# Antibody Fv design against a CBS domain-containing protein from Eubacteriales

Target sequence: MRVMDIMSTDVSWVDPAAKVTDIAKMMRDKNIGAVPVVQVGKVLGIITDRDIVLRVIASNKDVNQVTAEQCMTADPICIDGTQDIDTVAETMAEYQVKRLPVLNKGQIIGVIALGDLAIEDIHINEAGEALNGISRGISH

Starting Fv, with the heavy and light chains each numbered sequentially: VH: EVQLLESGGGLVQPGGSLRLSCAASGFTFSLSIMTWVRQAPGKGLEWVSSISSGGSSTYYADSVKGRFTISRDNSKNTLYLQMNSLRAEDTAVYYCAKYSQWSVGGATIDLWGRGTLVTVSS VL: DIQMTQSPSSLSASVGDRVTITCRASQSVNIFLNWYQQKPGKAPKLLIYAASKLQSGVPSRFSGSGSGTDFTLTISSLQPEDFATYYCQQGSSYPLTFGQGTKLEIK

Folding the sequences together gives this model.
């Protein structure tokens, strides 16, 4: 079973110039904590609600002036859509992430989340291992 | 209601200028990448220009680069196209258009305005 | 720049026919190929995005396929209201480019 067979293809994303206040509203309205930052198919980074709290609010920056590219984590870990989904859980645990952008030929085609693995009965153990790594805060 | 409404088209002589406006409603304009696409009478569609959600990145077709300027005012939910040094070949219907926020990564236009006609003639 | 070539440039068909329109890119556009329908005097309307995904509100007789450089729009059973011009468009890179269009006439 390939990553592209179970990934989400209706993905909310923002361009690098989006303001963090608008992104926070999007996160609230869609109940999501991480948003890919994308420029015409190319993933530049990921912005999280934690990034906004730590890099904008806690750093006393003007929330009305900060953009996605200024707040995001650049060059995110991604996975290729043709890879086997067993690889996904290992990658999530190694890099302590719950979501991975899915690429085909270097361009984003979807997002796979830890919950997508847990819904597939054959990967319950792999999802459990990824969650254990994320919960401890260190991937091994 | 989700819509785009263009204005500012008309008749202008070669070398003249026009400013097109596009009023947006019913969606989060400040998160949307906006685009102008034109269509000469009896011809196909031609991408003209795009602008990032915050306005800091702009892109132009080679045929208009240096003559046209795309801009936006997010406080007014309005997109603009300043067209200078107009030529007969700029005669077209100009459509205001919006990229989809829900398609993965690629530039997909999911909302089009009605268009405004620009005629460049002596 | 990525050139988009549509075929045929025009075509006549009868109600109920299966119609196929093709689009070829000069280099890979991955899955980022869109199809639009335009009726005379109207703005274009999105039909298919990401090569094969049907836009909301579009009849299921429309379908898209392909990836990379070769793409197909299919109308499984042509209806009278399908008289229009059809355009493909690559959304993979700037400058965004459209095919030259396919005019579909109903006999």
């Amino acid at each position: 079973m390939r990553v592209m067979d179970i990934m989400s293809t209706d993905v909310s994303w923002v361009d690098p110039a989006a303001k963090v206040t608008d992104i926070a509203k999007m996160m609230r309205d869609k109940n999501i904590g991480a948003v890919p930052v994308v420029q015409v198919g190319k993933v530049l980074g990921i912005i999280t609600d934690r990034d906004i709290v730590l890099r904008v609010i806690a750093s006393n920056k003007d929330v009305n002036q900060v953009t996605a590219e200024q707040c995001m984590t650049a060059d995110p870990i991604c996975i290729d859509g043709t890879q086997d989904i067993d690889t996904v859980a290992e990658t999530m645990a190694e890099y302590q992430v719950k979501r991975l952008p899915v690429l085909n030929k270097g361009q984003i085609i979807g997002v796979i989340a830890l919950g997508d693995l847990a819904i597939e009965d054959i990967h319950i153990n792999e999802a459990g291992e990824a969650l254990n790594g994320i919960s401890r805060g260190i991937s091994h | 209601e989700v819509q785009l409404l263009e204005s500012g088209g008309g008749l202008v002589q070669p070398g003249g200028s026009l400013r097109l406006s596009c009023a947006a409603s019913g969606f989060t304009f400040s998160l949307s990448i906006m685009t102008w696409v034109r269509q000469a009478p009896g011809k196909g569609l031609e991408w003209v220009s795009s602008i990032s959600s915050g306005g800091s990145s702009t892109y132009y077709a080679d045929s208009v680069k240096g003559r046209f300027t795309i801009s936006r005012d997010n406080s007014k939910n309005t997109l603009y196209l300043q067209m200078n040094s107009l030529r007969a070949e700029d005669t077209a219907v100009y459509y205001c258009a919006k990229y989809s926020q829900w398609s993965v990564g690629g530039a997909t236009i999911d909302l089009w305005g009605r268009g405004t006609l620009v005629t460049v003639s002596s | 720049d990525i050139q988009m070539t549509q075929s045929p440039s025009s075509l006549s068909a009868s109600v109920g026919d299966r119609v196929t329109i093709t689009c070829r890119a000069s280099q890979s556009v991955n899955i980022f190929l869109n199809w639009y329908q335009q009726k005379p005097g109207k703005a274009p309307k999105l039909l298919i995005y990401a090569a094969s995904k049907l836009q909301s509100g579009v009849p299921s007789r429309f379908s898209g396929s392909g990836s990379g450089t070769d793409f197909t729009l299919t109308i499984s059973s042509l209806q009278p209201e399908d008289f229009a011009t059809y355009y493909c468009q690559q959304g993979s890179s700037y400058p965004l480019t459209f095919g030259q269009g396919t005019k579909l006439e109903i006999k």

Nothing was measured at the bench; all structures and effects on binding were computed.

## Heavy-chain loops around target Asp15 and Asp10

In trial 1, with heavy S53D and light F32Y, the Fv was predicted to grip the target far worse than the starting design, which remained the reference. Heavy Ser53 had hydrogen-bonded to target Asp15 and the Ala18 backbone, while light Phe32 lay against target Gln107. The variant could not be placed reliably. Repulsion between the new carboxylate and target Asp15 was a plausible cause, though neither replacement was tested alone.

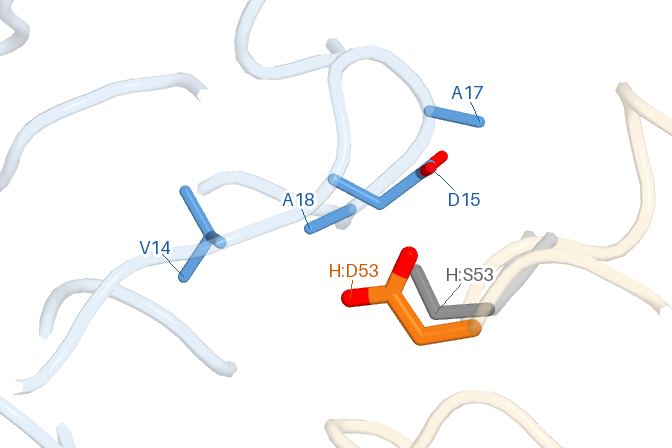
Heavy S53D near target Asp15 and Ala18, with the old side chain gray, the new one orange and target residues blue. In every panel, a dashed line is a polar contact in that particular model; some don't hold up in repeat predictions, and the text doesn't count them.

In trial 2, heavy G54S and W102V seemed to help predicted binding, and this design became the reference. Heavy Gly54 had only grazed target Ala17, whereas serine hydrogen-bonded to its backbone and rested against it and Lys19. Heavy Val102 met target Asp10, where tryptophan had lain on Lys30, and heavy Leu31 gained contact with target Met26. The added hydroxyl, the smaller side chain at heavy 102, or both may have improved the fit.

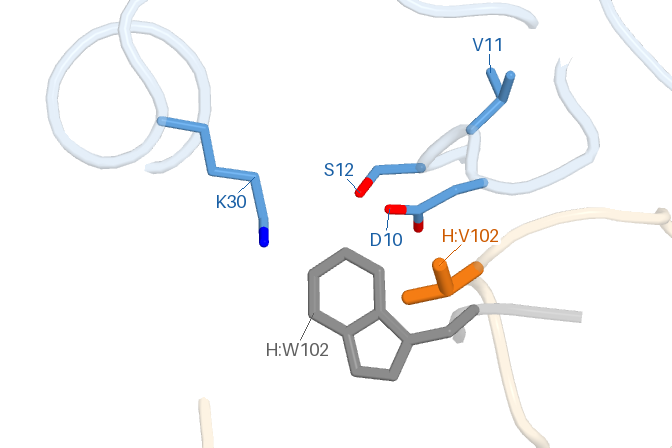
Heavy W102V with target Asp10, Ser12 and Lys30.

Trial 3, heavy S30T and S53Y, was modelled as a far poorer binder than the reference and was dropped. No dependable placement emerged. The serines had hydrogen-bonded to target Asp22 and Asp15, respectively. Threonine keeps a similar hydroxyl, so the likelier culprit was a tyrosine ring crowding a site suited to serine.

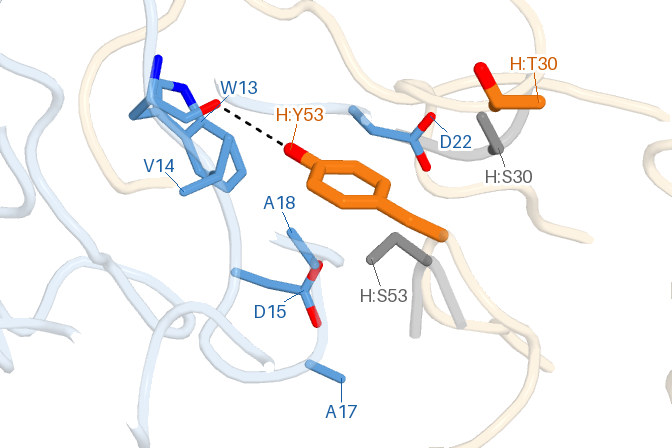
Heavy S53Y and S30T with target Asp15, Ala18 and Asp22.

## Contacts near target Gly41 and Met26

Had the reference taken on heavy G105I and G106N from trial 4, the expected result would have been a large loss of binding. Heavy Gly105 had shared a backbone hydrogen bond with target Gly41, but isoleucine made no lasting contact. Heavy Asn106 stayed at the fringe, and light Phe32 lost contact with target Gly41. This turn may need glycine's small size or backbone freedom.

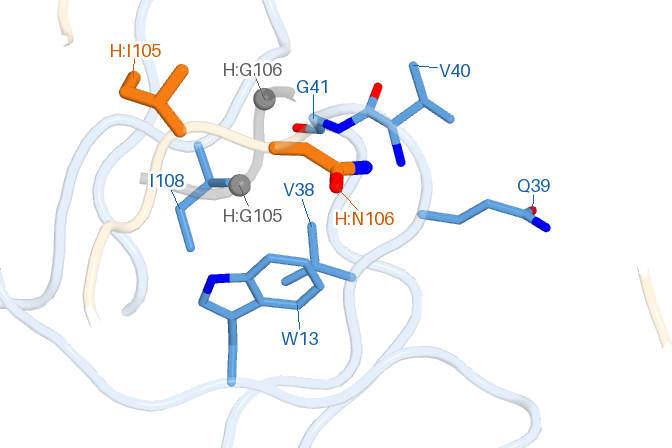
Heavy G105I and G106N with target Trp13, Val40 and Gly41.

With heavy L31S and light S93E in trial 5, the computed grip was worse, and the reference stood. Heavy Ser31 still touched target Asp22 but no longer reached Met26, suggesting the loss of useful nonpolar contact with the helix. Light 93 only brushed target Val40 before and after.

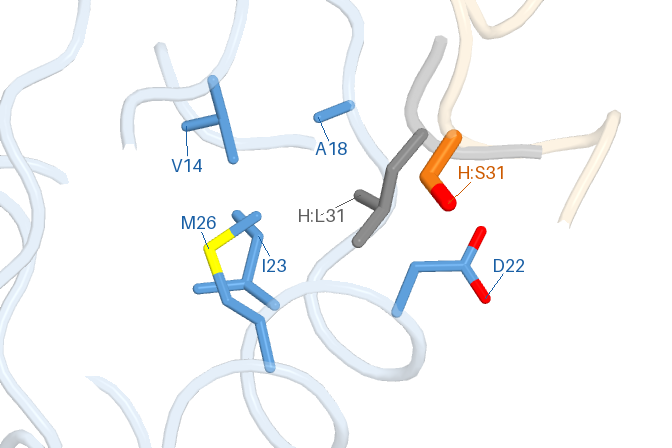
Heavy L31S with target Asp22 and Met26.

## CDR-H3 along target Thr9 to Trp13

In trial 6, heavy V102R and light Y94K appeared to hurt predicted binding and were not kept. Arginine formed a salt bridge with target Asp10, but lysine gave up the tyrosine's packing on target Val40. Target Gly41 also lost its hydrogen bond to heavy Gly105 and its contact with light Phe32. The new charge pair apparently could not offset these losses.

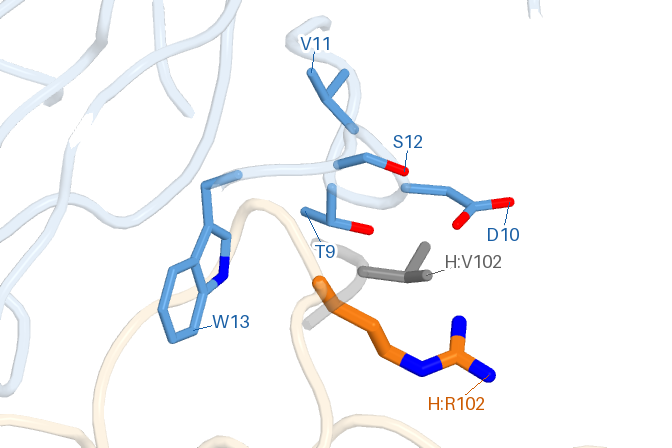
Heavy V102R with target Asp10, Val11 and Ser12.

Heavy S103T and light S93F, in trial 7, gave a binder modelled as on par with the reference, which was retained. Threonine kept the backbone pairing with target Val11 and added a hydrogen bond from its own backbone to target Trp13. Light Phe93, despite its size, hardly reached target Val40.

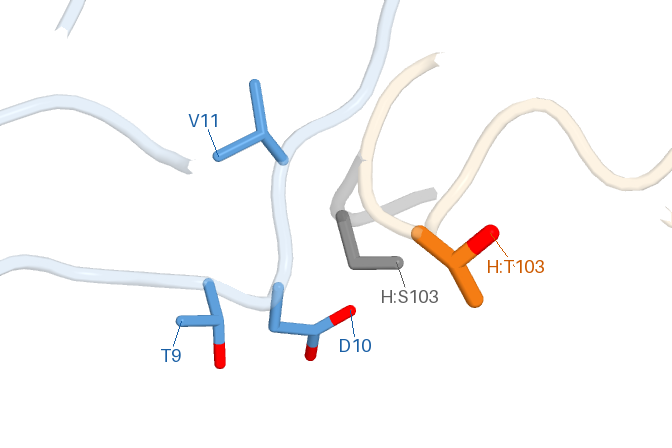
Heavy S103T with target Thr9, Asp10 and Val11.

Adopting heavy S30L and V104L from trial 8 would have meant a predicted loss of binding, so both were left out. Heavy Leu104 touched target Val11, Trp13 and Gly110 as well as Ile109. Heavy Leu30, lacking a hydroxyl, could only lean on target Asp22 where serine had hydrogen-bonded. Either that loss outweighed the extra packing, or the bulk at heavy 104 was itself unhelpful.

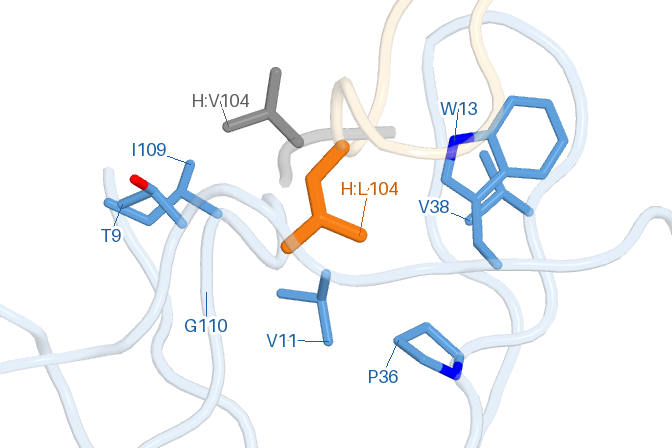
Heavy V104L with target Val11, Trp13, Ile109 and Gly110.

With heavy G106S and light S93M in trial 9, the Fv was expected to hold the target about as well, and the reference was unchanged. Both positions remained peripheral. Heavy Val104 shifted from target Ile109 to Trp13 and Ile108, and light Phe32 left target Gly41, with no evident net cost.

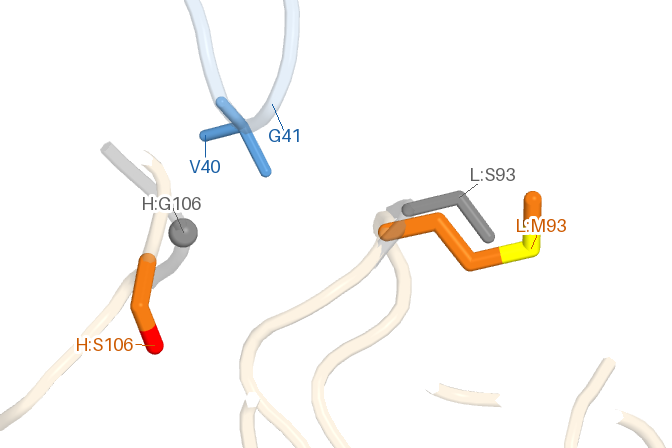
Heavy G106S and light S93M with target Val40 and Gly41.

In trial 10, heavy Q101N and V102Y seemed not to matter for computed binding and were not carried forward. Asparagine preserved the backbone pairing with target Trp13 and added a side-chain hydrogen bond to that backbone. Tyrosine lay against target Asp10 as valine had, its ring finding no new partner.

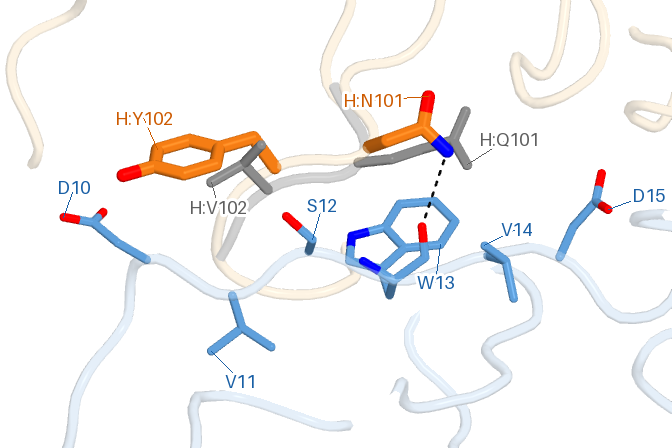
Heavy V102Y and Q101N with target Asp10, Ser12 and Trp13.

Trial 11, heavy Y59F and S103D, was likely a better binder by prediction and became the reference. Heavy Asp103 kept the backbone pairing with target Val11, settled against Thr9 and Asp10, and hydrogen-bonded through its side chain to the Asp10 and Val11 backbone. Carboxylates readily accept hydrogen bonds from backbone amides, which may have outweighed the nearby negative charge of target Asp10. Heavy 59 merely lost a faint contact with target Gln39, making aspartate the more plausible contributor.

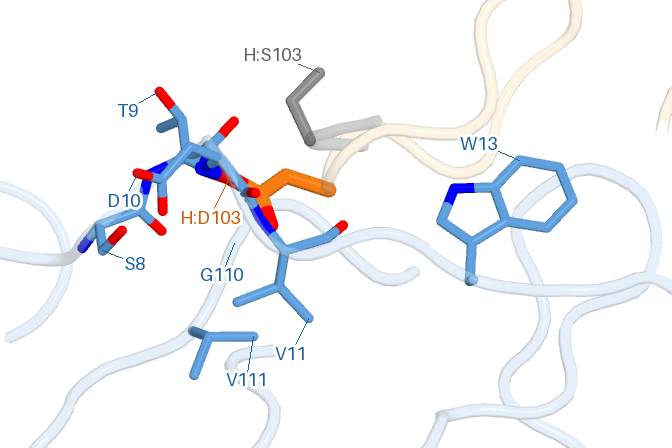
Heavy S103D with target Thr9, Asp10 and Val11.

## CDR-L1 at target Gln107 and the adjoining CDR-H3

Had heavy Q101N and light F32S been kept from trial 12, modelled binding would have fallen. Light Ser32 traded ring packing on target Gln107 for a hydrogen bond. The shorter heavy Asn101 retained backbone pairing with target Trp13 but no longer packed against it, and heavy Asp103 lost its side-chain bonds to the target backbone. Heavy Q101N had been tolerated in trial 10, so light Ser32 or the changed context may have been responsible.

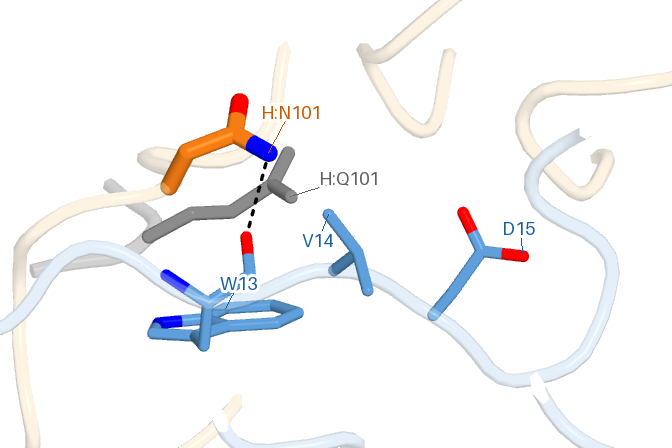
Heavy Q101N with target Trp13, Val14 and Asp15.

With heavy F59Y and light F32L in trial 13, the predicted grip improved, giving a new reference. The restored heavy Tyr59 skimmed target Gln39, and light Leu32 sat against target Gln107 as phenylalanine had. These direct contacts did not explain the gain. CDR-H3 may have seated better, since the backbones of heavy Asp103 and Val104 gained hydrogen bonds to target Trp13 and Ile108, respectively.

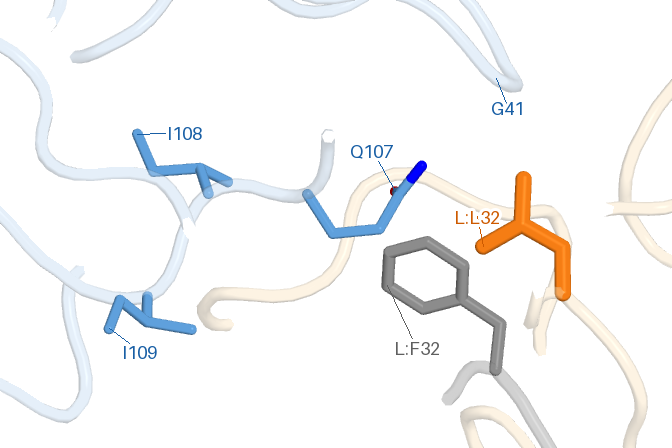
Light F32L with target Gly41, Gln107 and Ile108.

In trial 14, heavy V102E and light N30R seemed to weaken computed binding and were dropped. Glutamate left target Asp10 and hydrogen-bonded to Ser12, while light Arg30 made only glancing contacts around target Lys105. Heavy Asp103 lost its side-chain bonds to the target Asp10 and Val11 backbone. Another acid so near these aspartates may have displaced the loop.

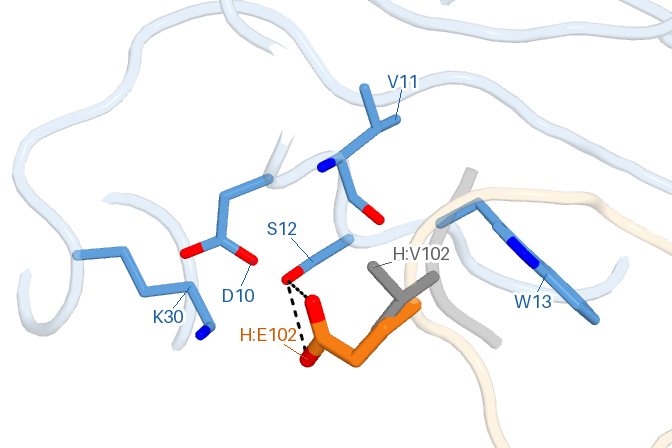
Heavy V102E with target Asp10, Ser12 and Lys30.

Heavy D103F and light I31H, in trial 15, made a far poorer predicted binder than the reference and were discarded. Phenylalanine kept only a backbone hydrogen bond to target Trp13, and its ring could not replace the carboxylate's bonds at target Asp10 and Val11. Light His31 lost isoleucine's hold on target Gln107. Even heavy Ser54 parted from target Lys19, suggesting a wider shift.

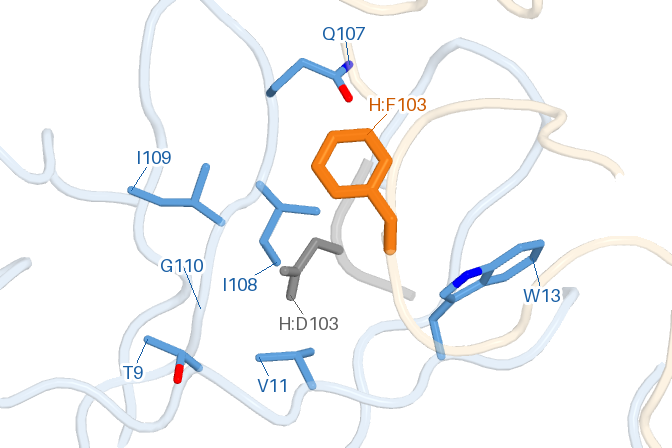
Heavy D103F with target Val11, Trp13 and Ile109.

## CDR-H3 and CDR-L3 around target Val40

Taking on heavy Y99I and G106V from trial 16 would have reduced predicted binding, so the reference stood. Heavy Tyr99 had rested on target Val40, whereas isoleucine met Trp13 instead, and heavy Val106 stayed marginal. Heavy Gln101 and Val102 lost their packing on target Trp13 and Asp10, and heavy Asp103 lost its bond to the target Asp10 backbone. The branched side chains may have reshaped the loop.

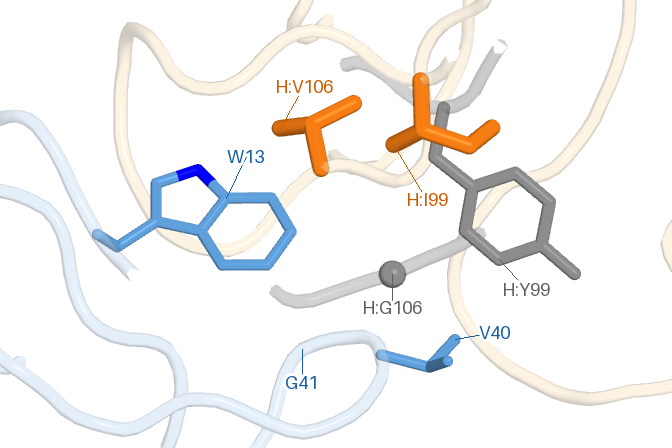
Heavy G106V and Y99I with target Trp13, Val40 and Gly41.

With heavy Y99R and light G91D in trial 17, the modelled grip was far worse, and neither was kept. Both charged side chains scarcely touched target Val40, a nonpolar residue probably better served by the tyrosine ring. Heavy Asp103 again lost its side-chain bonds to the target backbone. New contacts from light Asn30 to target Asn104 and Gln107 did not compensate.

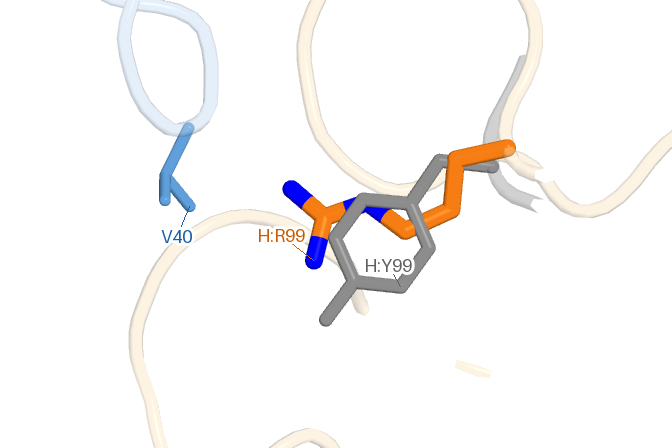
Heavy Y99R with target Val40.

## The whole interface

The best design came from trial 13 and was predicted to bind far better than the start. It carried heavy G54S, W102V and S103D and light F32L, with heavy 59 back at tyrosine.

Final Fv: VH: EVQLLESGGGLVQPGGSLRLSCAASGFTFSLSIMTWVRQAPGKGLEWVSSISSSGSSTYYADSVKGRFTISRDNSKNTLYLQMNSLRAEDTAVYYCAKYSQVDVGGATIDLWGRGTLVTVSS VL: DIQMTQSPSSLSASVGDRVTITCRASQSVNILLNWYQQKPGKAPKLLIYAASKLQSGVPSRFSGSGSGTDFTLTISSLQPEDFATYYCQQGSSYPLTFGQGTKLEIK

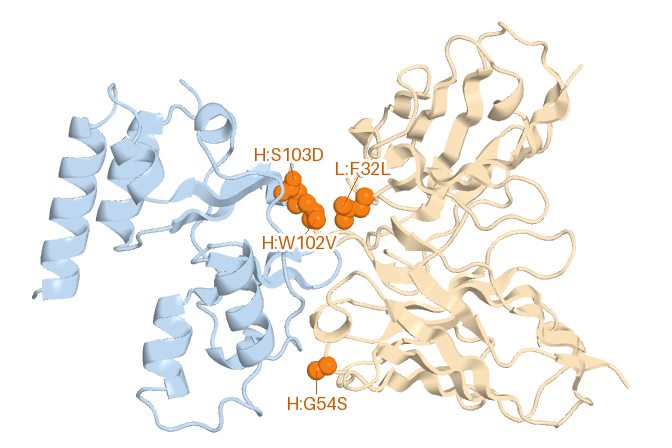
The final complex, with the target pale blue, the binder pale orange and side chains that differ from the start as orange spheres.

The predictions favored a CDR-H3 that followed the target backbone from Asp10 to Trp13, with heavy Gln101 against Trp13 and heavy Asp103 bonded to the backbone amides. Once that aspartate was present, every poorer variant lost some of its bonds. Heavy 102 did best with an uncharged valine or tyrosine, while heavy Val104 and Gly105 paired with the backbone of target Ile108 and Gly41.

Around target Asp15 to Asp22, the favored side chains were small hydroxyl-bearing serines at heavy 30, 53 and 54. Nonpolar or aromatic surfaces were favored elsewhere: heavy Leu31 on target Met26, heavy Tyr99 and light Tyr94 on target Val40, and light Ile31 and Leu32 on target Gln107. Heavy Ile33, never varied, lay on target Trp13 and Asp15, and light 93 appeared to contribute little.

Because replacements came in pairs, each single-position preference remained an inference. Within that limit, the predictions favored avoiding acid or bulk at heavy 53, large nonpolar side chains at heavy 103 and 105, and charge at heavy 102 or around target Val40.